# Fitting a minibinder to a zinc ribbon protein

A cysteine, set in a short loop between a serine and a glycine, is the landmark of our site. It belongs to the target, a TFIIB-type zinc ribbon-containing protein, which we approach with a helical minibinder of 67 residues.

Target sequence: MSATPVRFRDPLSKEYEFTDSMLVRCPRCDGMAHFDRRPADAPDAHGMSYRQLRLVCPSCGLVRNSSCAQGRCAHPVLWLRTRTRHGEVWAYNLEHLDLLRRFVAASLRERPPWYERGRKMTYVARLPAWIKRAKNRDEVLRAIDRIRASVLTG

Starting binder: MRPAARLRAYAGAYRALLKGPFTEEEAAQIRRRWVRNLRRRAAESGDPEIRRILEYTAEELEAYLEQ

This is the structural model for those sequences.
């Protein structure tokens, strides 16, 4: 019995829209931790903007607050990641992972009329070709599901 | 950081983790596992302040589950 085709319409999200809240590996205990970045502060007298950063690890109790110059903010190693023979599947947070899963699972991938001009800028459009190929769908879906399951045990 | 600010950071992280696209059952599973993990880590901790923070966070999660 065949299932109804799953349709995906690119929401045109940019990758940076997912970077304010991340699941990461705690630098102290390697457990699952949360890392957030507040919106950039107003520029100072030299034109520099800063973001406030916070890491919280419920596993070991670590809380770190720091700041970084806009554009130079590093994040800890992501929690939502796994390797495949083609490369790494990863996401900043579960909303981001869910978008990826919906794209990969879909048998139909709708494109709005303006997509040709804007597609280079969206998260989905910039995905590596091997993630987009239908022949890799099941493998990529298994990787995504493996990543998601790690949150339930983290 | 002050103790009250630290406790609020834990509450914020807990709420942020539960914003994901979880079913009610998945969210409950995550909360229960975190409560167990926090209490286990508290019992294993040699630092009294860390132990108290972990125990308080576990209590907050349990109270949330009982709503």
């Amino acid at each position: 019995m065949s299932a109804t085709p799953v349709r995906f319409r690119d929401p045109l999200s940019k990758e940076y829209e997912f970077t304010d809240s991340m699941l990461v590996r705690c630098p102290r205990c390697d457990g699952m931790a949360h890392f957030d970045r507040r919106p950039a502060d107003a520029p100072d007298a030299h034109g520099m903007s800063y973001r406030q950063l916070r890491l919280v690890c419920p596993s070991c109790g670590l809380v770190r607050n720091s700041s970084c110059a806009q554009g130079r903010c590093a994040h800890p190693v992501l929690w939502l990641r796994t390797r495949t023979r083609h490369g790494e599947v990863w996401a900043y947070n579960l909303e981001h992972l869910d978008l990826l899963r919906r794209f990969v699972a879909a048998s139909l991938r709708e494109r709005p009329p303006w997509y040709e001009r804007g597609r280079k800028m969206t998260y989905v459009a910039r995905l590596p070709a091997w993630i987009k190929r239908a022949k890799n769908r099941d493998e990529v879906l298994r990787a995504i599901d493996r990543i998601r399951a790690s949150v339930l045990t983290g | 950081m002050r103790p009250a600010a630290r406790l609020r950071a834990y509450a914020g992280a807990y709420r942020a983790l539960l914003k994901g696209p979880f079913t009610e059952e998945e969210a409950a599973q995550i909360r229960r596992r975190w409560v167990r993990n926090l209490r286990r880590r508290a019992a294993e901790s040699g630092d009294p302040e860390i132990r108290r923070i972990l125990e308080y966070t576990a209590e907050e999660l349990e109270a949330y589950l009982e709503q």

All structures and outcomes here are computed, and none is measured. Each mutant is made from the parent, the best design so far, and compared with it. Residues belong to the binder unless assigned to the target.

## Arg33 to Glu

Problem: Is complex formation favoured or disfavoured by Arg33 to Glu?

Solution: Disfavoured, the prediction says. The substitution reverses a charge on helix 2, but neither design settles into a reliable position on the target, so contacts cannot explain the loss. The starting design remains the parent.

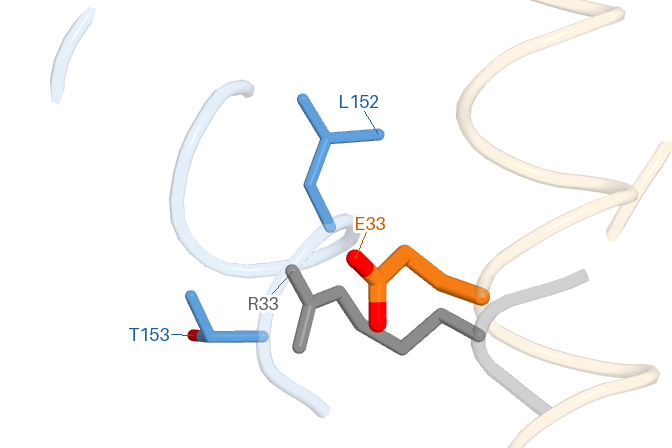
Arg33 to Glu, with the old side chain gray, the new one orange, and target Leu152 and Thr153 blue. Dashes in these pictures mark polar contacts in a single prediction; the description keeps to bonds found in a majority of the models.

## Phe22 to Leu and Arg41 to Ile

Problem: What do Phe22 to Leu and Arg41 to Ile do to the interaction?

Solution: They are predicted to tighten it greatly. The binder now has a defined position, with loop residue Leu22 against target Leu94 and Ile41, on helix 2, against target Cys60. Both aliphatic side chains plausibly suit these nonpolar partners, though we cannot divide the credit. This mutant becomes the parent.

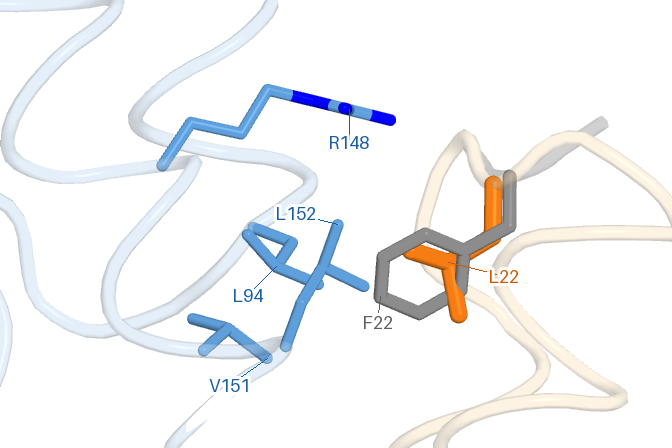
Phe22 to Leu, with target Leu94, Arg148, Val151 and Leu152.

## Pro21 to Lys and Ile41 to Tyr

Problem: Could Pro21 to Lys with Ile41 to Tyr boost affinity?

Solution: No, predicted binding stays about level. Loop residue Pro21 rests on target Leu94 and Asp98, and its backbone hydrogen-bonds to target Arg148; lysine exchanges all this for a salt bridge to target Asp98. Tyr41 spreads beyond target Cys60 to target Ser59 and Gly61. Gains and losses may cancel, and the parent stays.

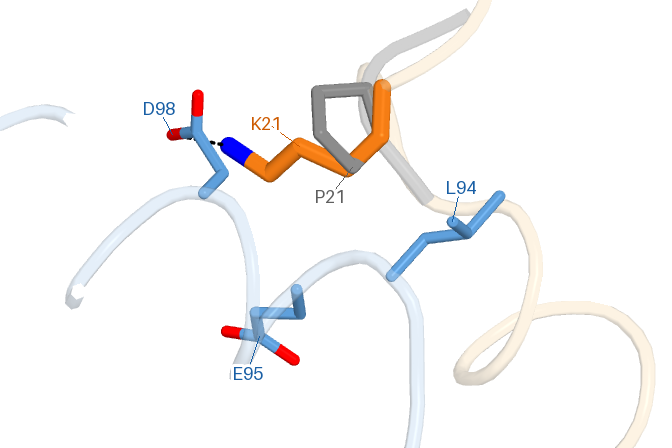
Pro21 to Lys, with target Leu94, Glu95 and Asp98.

## Tyr10 to Arg and Arg33 to Met

Problem: With Tyr10 to Arg and Arg33 to Met, does the mutant bind more tightly or more loosely than the parent?

Solution: More loosely, as modelled. Tyr10, on helix 1, lies against target Val56 and Val63 and hydrogen-bonds to the backbone of target Gly61. Arginine instead pairs with target Asp36, but close to target Arg38 and Arg54, which may repel it. Met33 loses the contact with target Thr153, and the whole binder shifts.

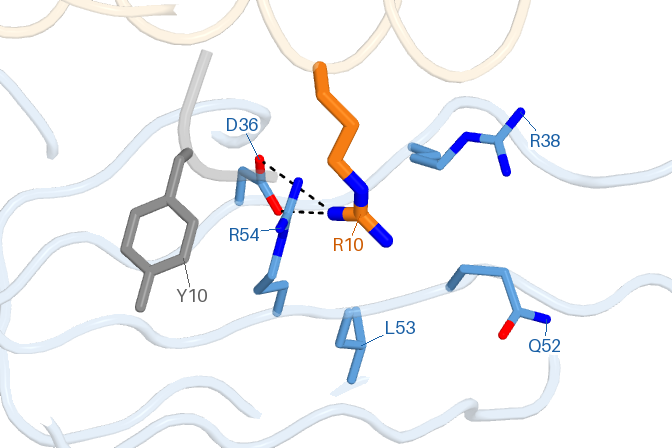
Tyr10 to Arg, the old binder overlaid on the new pose, with target Asp36, Arg38 and Arg54.

## Arg33 to Tyr and Asn37 to Phe

Problem: Suppose we can afford only mutants that improve binding. Does Arg33 to Tyr with Asn37 to Phe qualify?

Solution: It doesn't; predicted binding falls sharply. On the parent's helix 2, Arg33 touches target Thr153 and Asn37 hydrogen-bonds to the backbone of target Pro58. A phenylalanine side chain cannot make that bond, which may be one reason the mutant has no dependable placement.

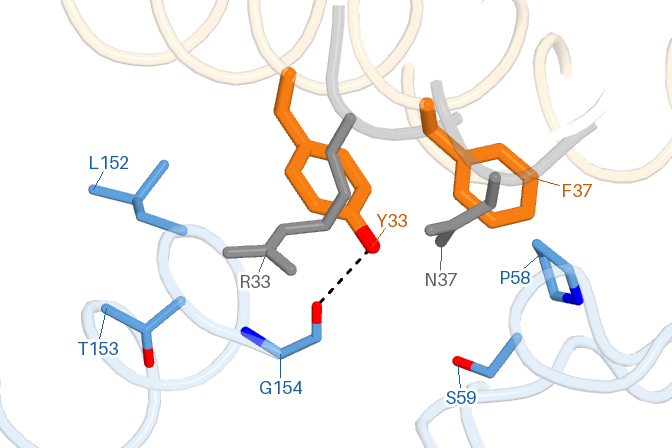
Arg33 to Tyr and Asn37 to Phe, with target Pro58, Ser59 and Thr153.

## Gln29 to Ala and Arg33 to Ser

Problem: Do Gln29 to Ala and Arg33 to Ser favour or disfavour the complex?

Solution: They strongly disfavour it in the prediction. Gln29 only grazes target Leu152, while Arg33 leans on target Thr153. Neither replacement keeps a steady contact, probably because both are too short to reach from helix 2.

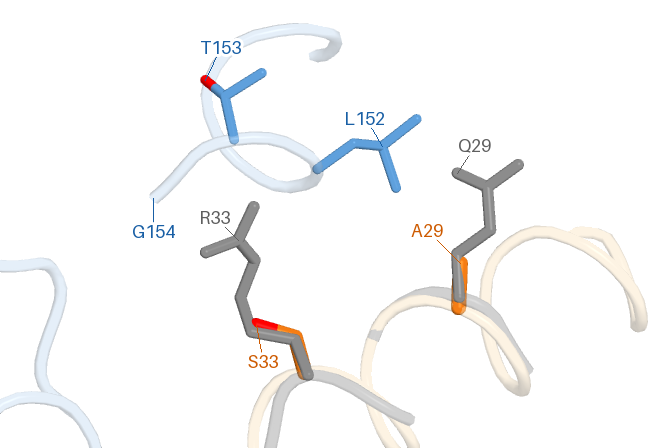
Arg33 to Ser and Gln29 to Ala, with target Leu152, Thr153 and Gly154.

## Arg8 to His and Glu26 to Ile

Problem: What happens to the interaction with Arg8 to His and Glu26 to Ile?

Solution: It is predicted to loosen greatly, leaving no convincing complex. Arg8, on helix 1, merely brushes target Arg54, whereas Glu26, on helix 2, forms a salt bridge with target Arg148 and touches target Leu152. Losing that charge pair is a plausible cause, though neither substitution is tested alone.

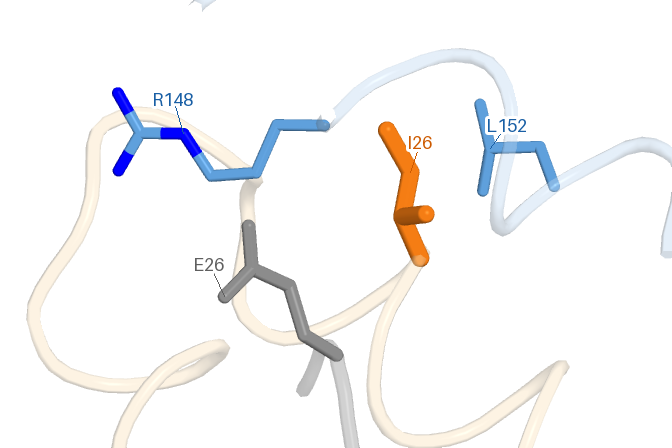
Glu26 to Ile, with target Arg148 and Leu152.

## Leu17 to Tyr

Problem: Could Leu17 to Tyr raise affinity?

Solution: No, expected binding drops steeply. Leu17, on helix 1, makes a hydrophobic contact with target Leu23. With tyrosine the binder cannot be placed reliably, suggesting that a long, rigid ring with a polar tip fits this spot poorly.

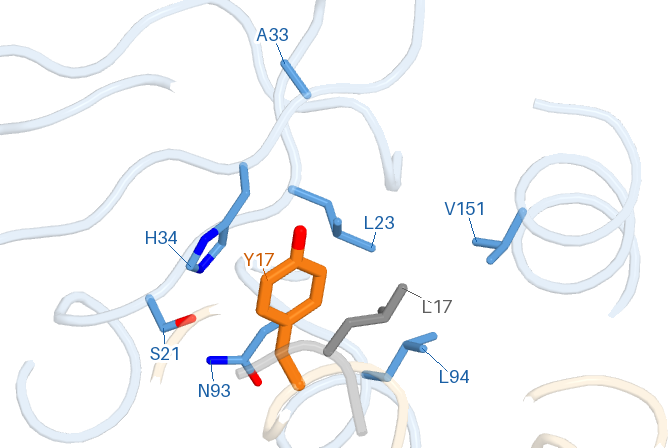
Leu17 to Tyr, with target Leu23, His34, Leu94 and Val151.

## Ala13 to Leu

Problem: Would you expect Ala13 to Leu to bind more tightly or more loosely than the parent?

Solution: Far more loosely, by prediction. The methyl group of Ala13, on helix 1, sits against target His34 and Val56. Leucine instead meets target Asp20, Ser21, His34 and Asp36 as the binder shifts, and Met1, Arg6 and Ala9 lose contacts. Despite new contacts elsewhere, the bulk seems to push the helix out of its seat.

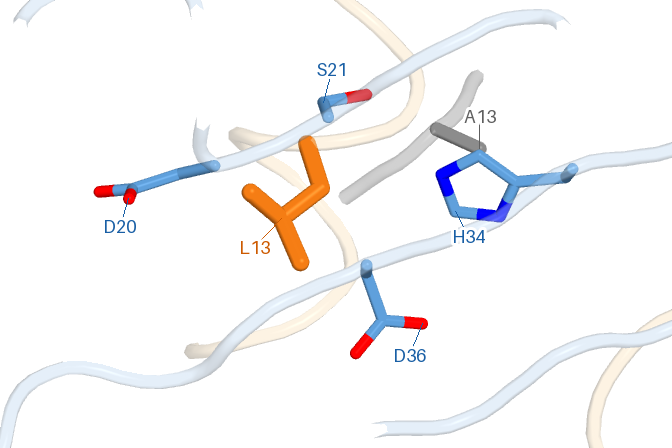
Ala13 to Leu, the old binder overlaid on the new pose, with target Asp20, Ser21, His34 and Asp36.

## Ala16 to Val and Leu22 to Glu

Problem: If only stronger binders make the cut, does Ala16 to Val with Leu22 to Glu qualify?

Solution: It doesn't; computed binding is far weaker, with no trustworthy arrangement. Ala16, on helix 1, touches target His34, where branched valine may be crowded. Glutamate brings a charge to the position that meets nonpolar target Leu94. Either could be responsible.

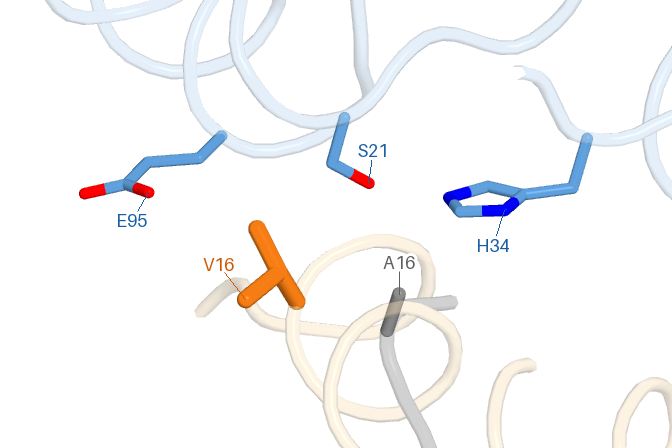
Ala16 to Val, with target Ser21, His34 and Glu95.

## Ala9 to Ile

Problem: Is complex formation favoured or disfavoured by Ala9 to Ile?

Solution: Disfavoured, as modelled. Ala9, on helix 1, touches target Arg54; isoleucine keeps that contact and adds target Val56 and Val63. The extra hydrophobic contact does not explain a loss, though a branched side chain may fit awkwardly so close to the target's strands.

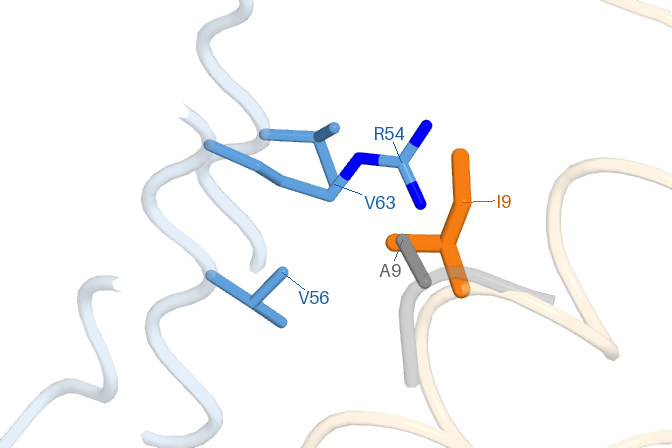
Ala9 to Ile, with target Arg54, Val56 and Val63.

## Gln29 to Glu and Trp34 to Phe

Problem: What do Gln29 to Glu and Trp34 to Phe do to the interaction?

Solution: They loosen it in the prediction. On helix 2, position 29 still skims target Leu152 and position 34 still covers target Pro58, while Tyr10 gains contact with target Gly61. These contacts offer no clear cause; the smaller ring or the new charge may matter.

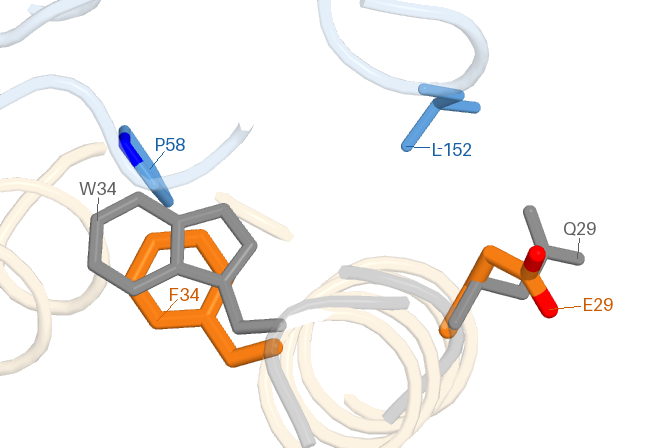
Trp34 to Phe and Gln29 to Glu, with target Pro58 and Leu152.

## Ala13 to Asp and Ile30 to Leu

Problem: Could Ala13 to Asp with Ile30 to Leu strengthen binding?

Solution: No, predicted binding is much reduced. Asp13 keeps target His34 but loses target Val56, and Leu30, on helix 2, gives up target Leu152 for a glancing touch on target Val151. Arg6 also loses its hydrogen bond to target Gly61. A confined charge and poorer nonpolar packing may both contribute.

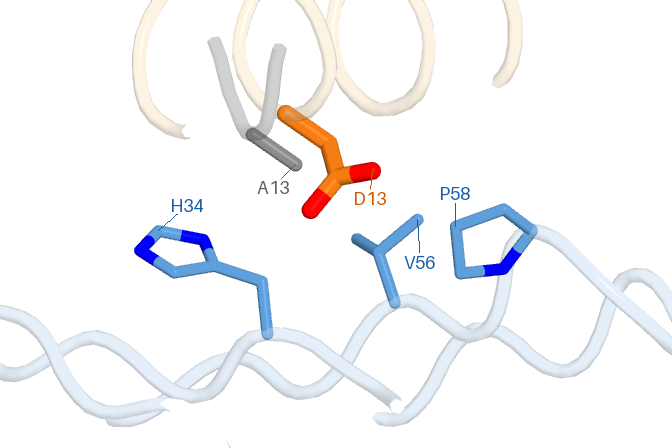
Ala13 to Asp, with target His34, Val56 and Pro58.

## Ala13 to Gly and Ile30 to Thr

Problem: Is binding tighter or looser than the parent's with Ala13 to Gly and Ile30 to Thr?

Solution: Much looser, the computation says, and the binder's position becomes uncertain. Glycine removes the methyl that meets target His34 and Val56, while threonine offers target Leu152 a smaller, more polar partner. Both may also destabilise their helices.

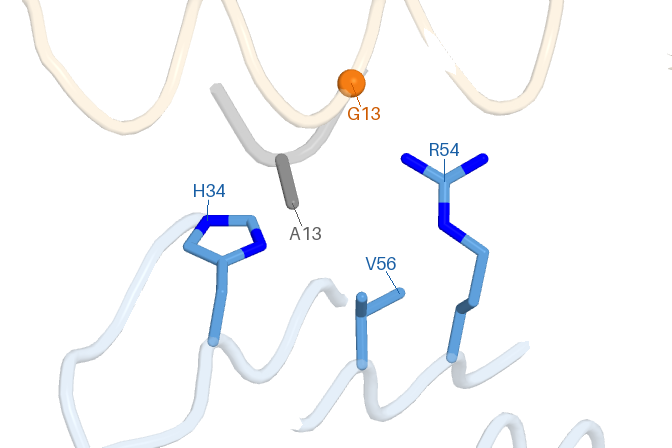
Ala13 to Gly, the mutant overlaid on the parent's pose, with target His34, Arg54 and Val56.

## Ala43 to Glu and Ala58 to Asp

Problem: On a budget reserved for better binders, does Ala43 to Glu with Ala58 to Asp qualify?

Solution: It qualifies; predicted binding goes up. Neither position 43 on helix 2 nor position 58 on helix 4 steadily touches the target, before or after. Elsewhere, Ala9 gains target Val63, Tyr10 gains target Gly61 and Pro21 gains target Glu95. The effect appears indirect, and its cause is unclear. Both substitutions pass into the new parent.

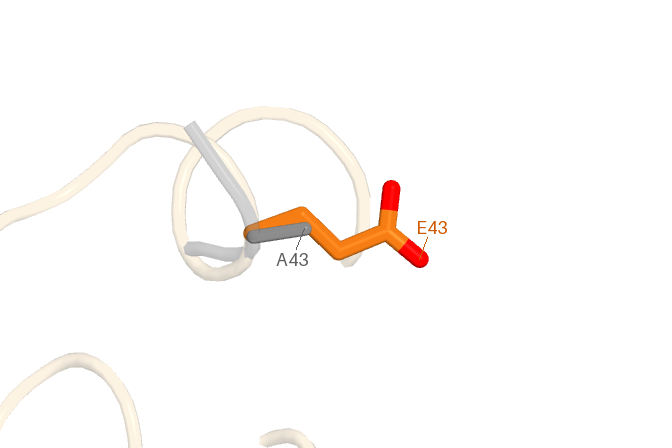
Ala43 to Glu, with no target residue near enough to draw.

## Ile53 to Val

Problem: Does Ile53 to Val favour or disfavour the complex?

Solution: It is predicted to favour it. Neither side chain, on helix 3, holds a contact with the target. Yet Tyr10 moves from target Val56 and Gly61 to target Pro58, whose backbone gains a hydrogen bond from Asn37. Trimming one carbon may adjust how the binder's helices pack together. This mutant becomes the parent.

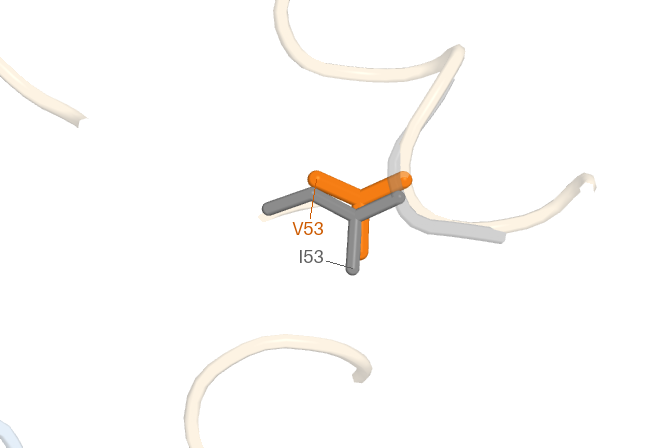
Ile53 to Val, with no target residue near enough to draw.

## Tyr10 to Arg and Glu26 to Pro

Problem: How does the interaction respond to Tyr10 to Arg and Glu26 to Pro?

Solution: It loosens greatly in the prediction, and no reliable complex emerges. Arginine removes the ring resting on target Pro58. Proline cannot form the salt bridge to target Arg148 and may distort helix 2. We cannot separate their effects.

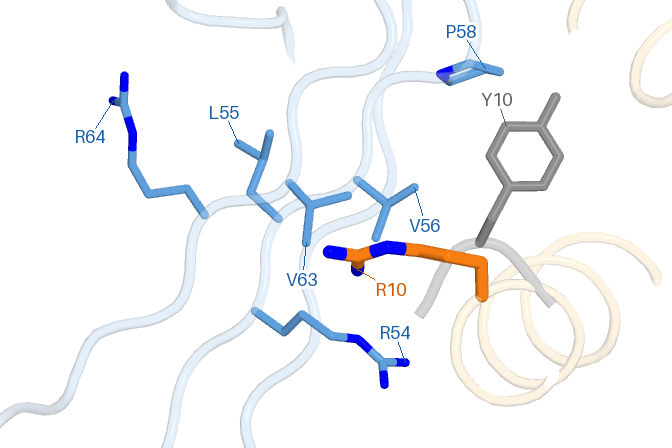
Tyr10 to Arg, the mutant overlaid on the parent's pose, with target Arg54, Val56, Pro58 and Val63.

## Glu26 to Met and Ile30 to Leu

Problem: Could Glu26 to Met with Ile30 to Leu boost affinity?

Solution: No, modelled binding falls a long way. Met26 still touches target Arg148 and Leu152 but makes no salt bridge, and Leu30 reaches target Val151 as well as target Leu152. Meanwhile Tyr10 and Trp34 leave target Pro58, and Ala13 leaves target His34. Nonpolar contact may be a poor replacement for the charge pair, although Leu30 could share the blame.

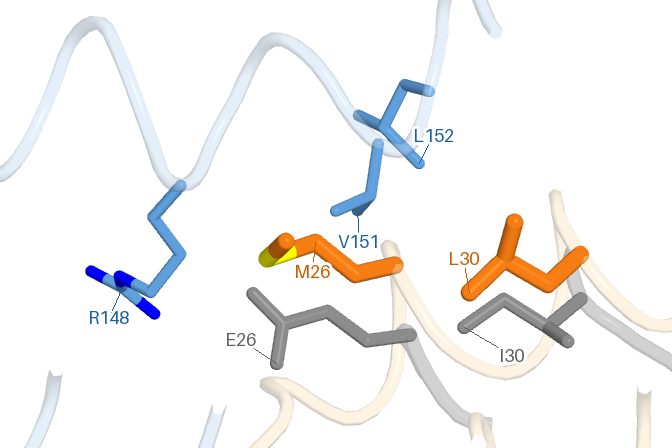
Glu26 to Met and Ile30 to Leu, with target Arg148, Val151 and Leu152.

## Ala9 to Ile in the current parent

Problem: Now that the parent has changed, does Ala9 to Ile make it bind more tightly or more loosely?

Solution: Far more loosely, as predicted. Alanine already reaches target Arg54 and Val63, and isoleucine adds target Val56. Tyr10 swings from target Pro58 back to target Gly61, Asn37 loses its hydrogen bond to target Pro58, and Met1 leaves target Val63. Bulk here seems to disturb the wider fit.

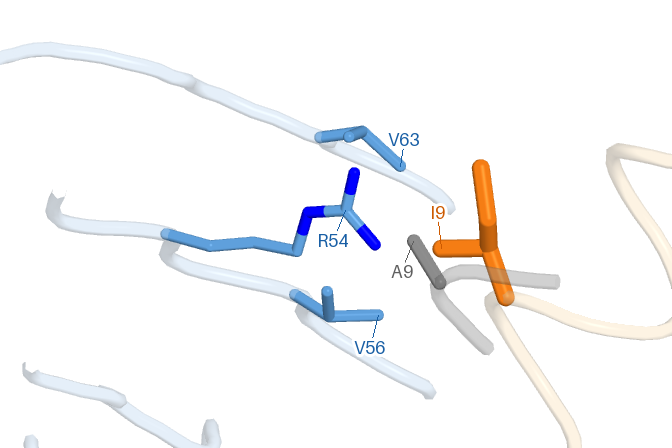
Ala9 to Ile, with target Arg54, Val56 and Val63.

## What this target wants

The best design carries Phe22 to Leu, Arg41 to Ile, Ala43 to Glu, Ala58 to Asp and Ile53 to Val. It is predicted to bind far better than the start, through a confidently modelled interface.

Final binder: MRPAARLRAYAGAYRALLKGPLTEEEAAQIRRRWVRNLRRIAEESGDPEIRRVLEYTDEELEAYLEQ

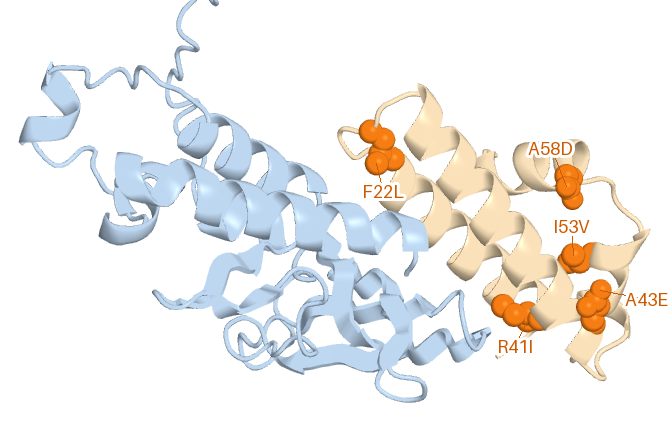
The final complex, with the target pale blue, the binder pale orange and side chains that differ from the start as orange spheres.

Along helix 1, the predictions favour alanine at positions 9 and 13, facing target Arg54, Val63, His34 and Val56, and leucine at 17 against target Leu23. A larger side chain at each, tested alone, weakens predicted binding. Paired substitutions also suggest keeping Ala16 small and Tyr10 aromatic, and avoiding aspartate or glycine at 13.

In the loop and helix 2, they favour nonpolar Leu22 against target Leu94 and an uncharged residue such as Ile41 beside target Gly61. Pro21 adds packing and a backbone hydrogen bond, though it may be replaceable. The other preferences are acidic Glu26 for target Arg148, Ile30 for target Leu152, Trp34 and Asn37 for target Pro58, and long Arg33, which hydrogen-bonds to the backbone of target Thr153 and Gly154. Most of these rest on paired substitutions, so they are less certain.

Away from the interface, the predictions favour Val53 and the pairing of Glu43 with Asp58. At the interface, they argue against crowding helix 1, placing a positive charge at position 10, or giving up the polar contacts of helix 2.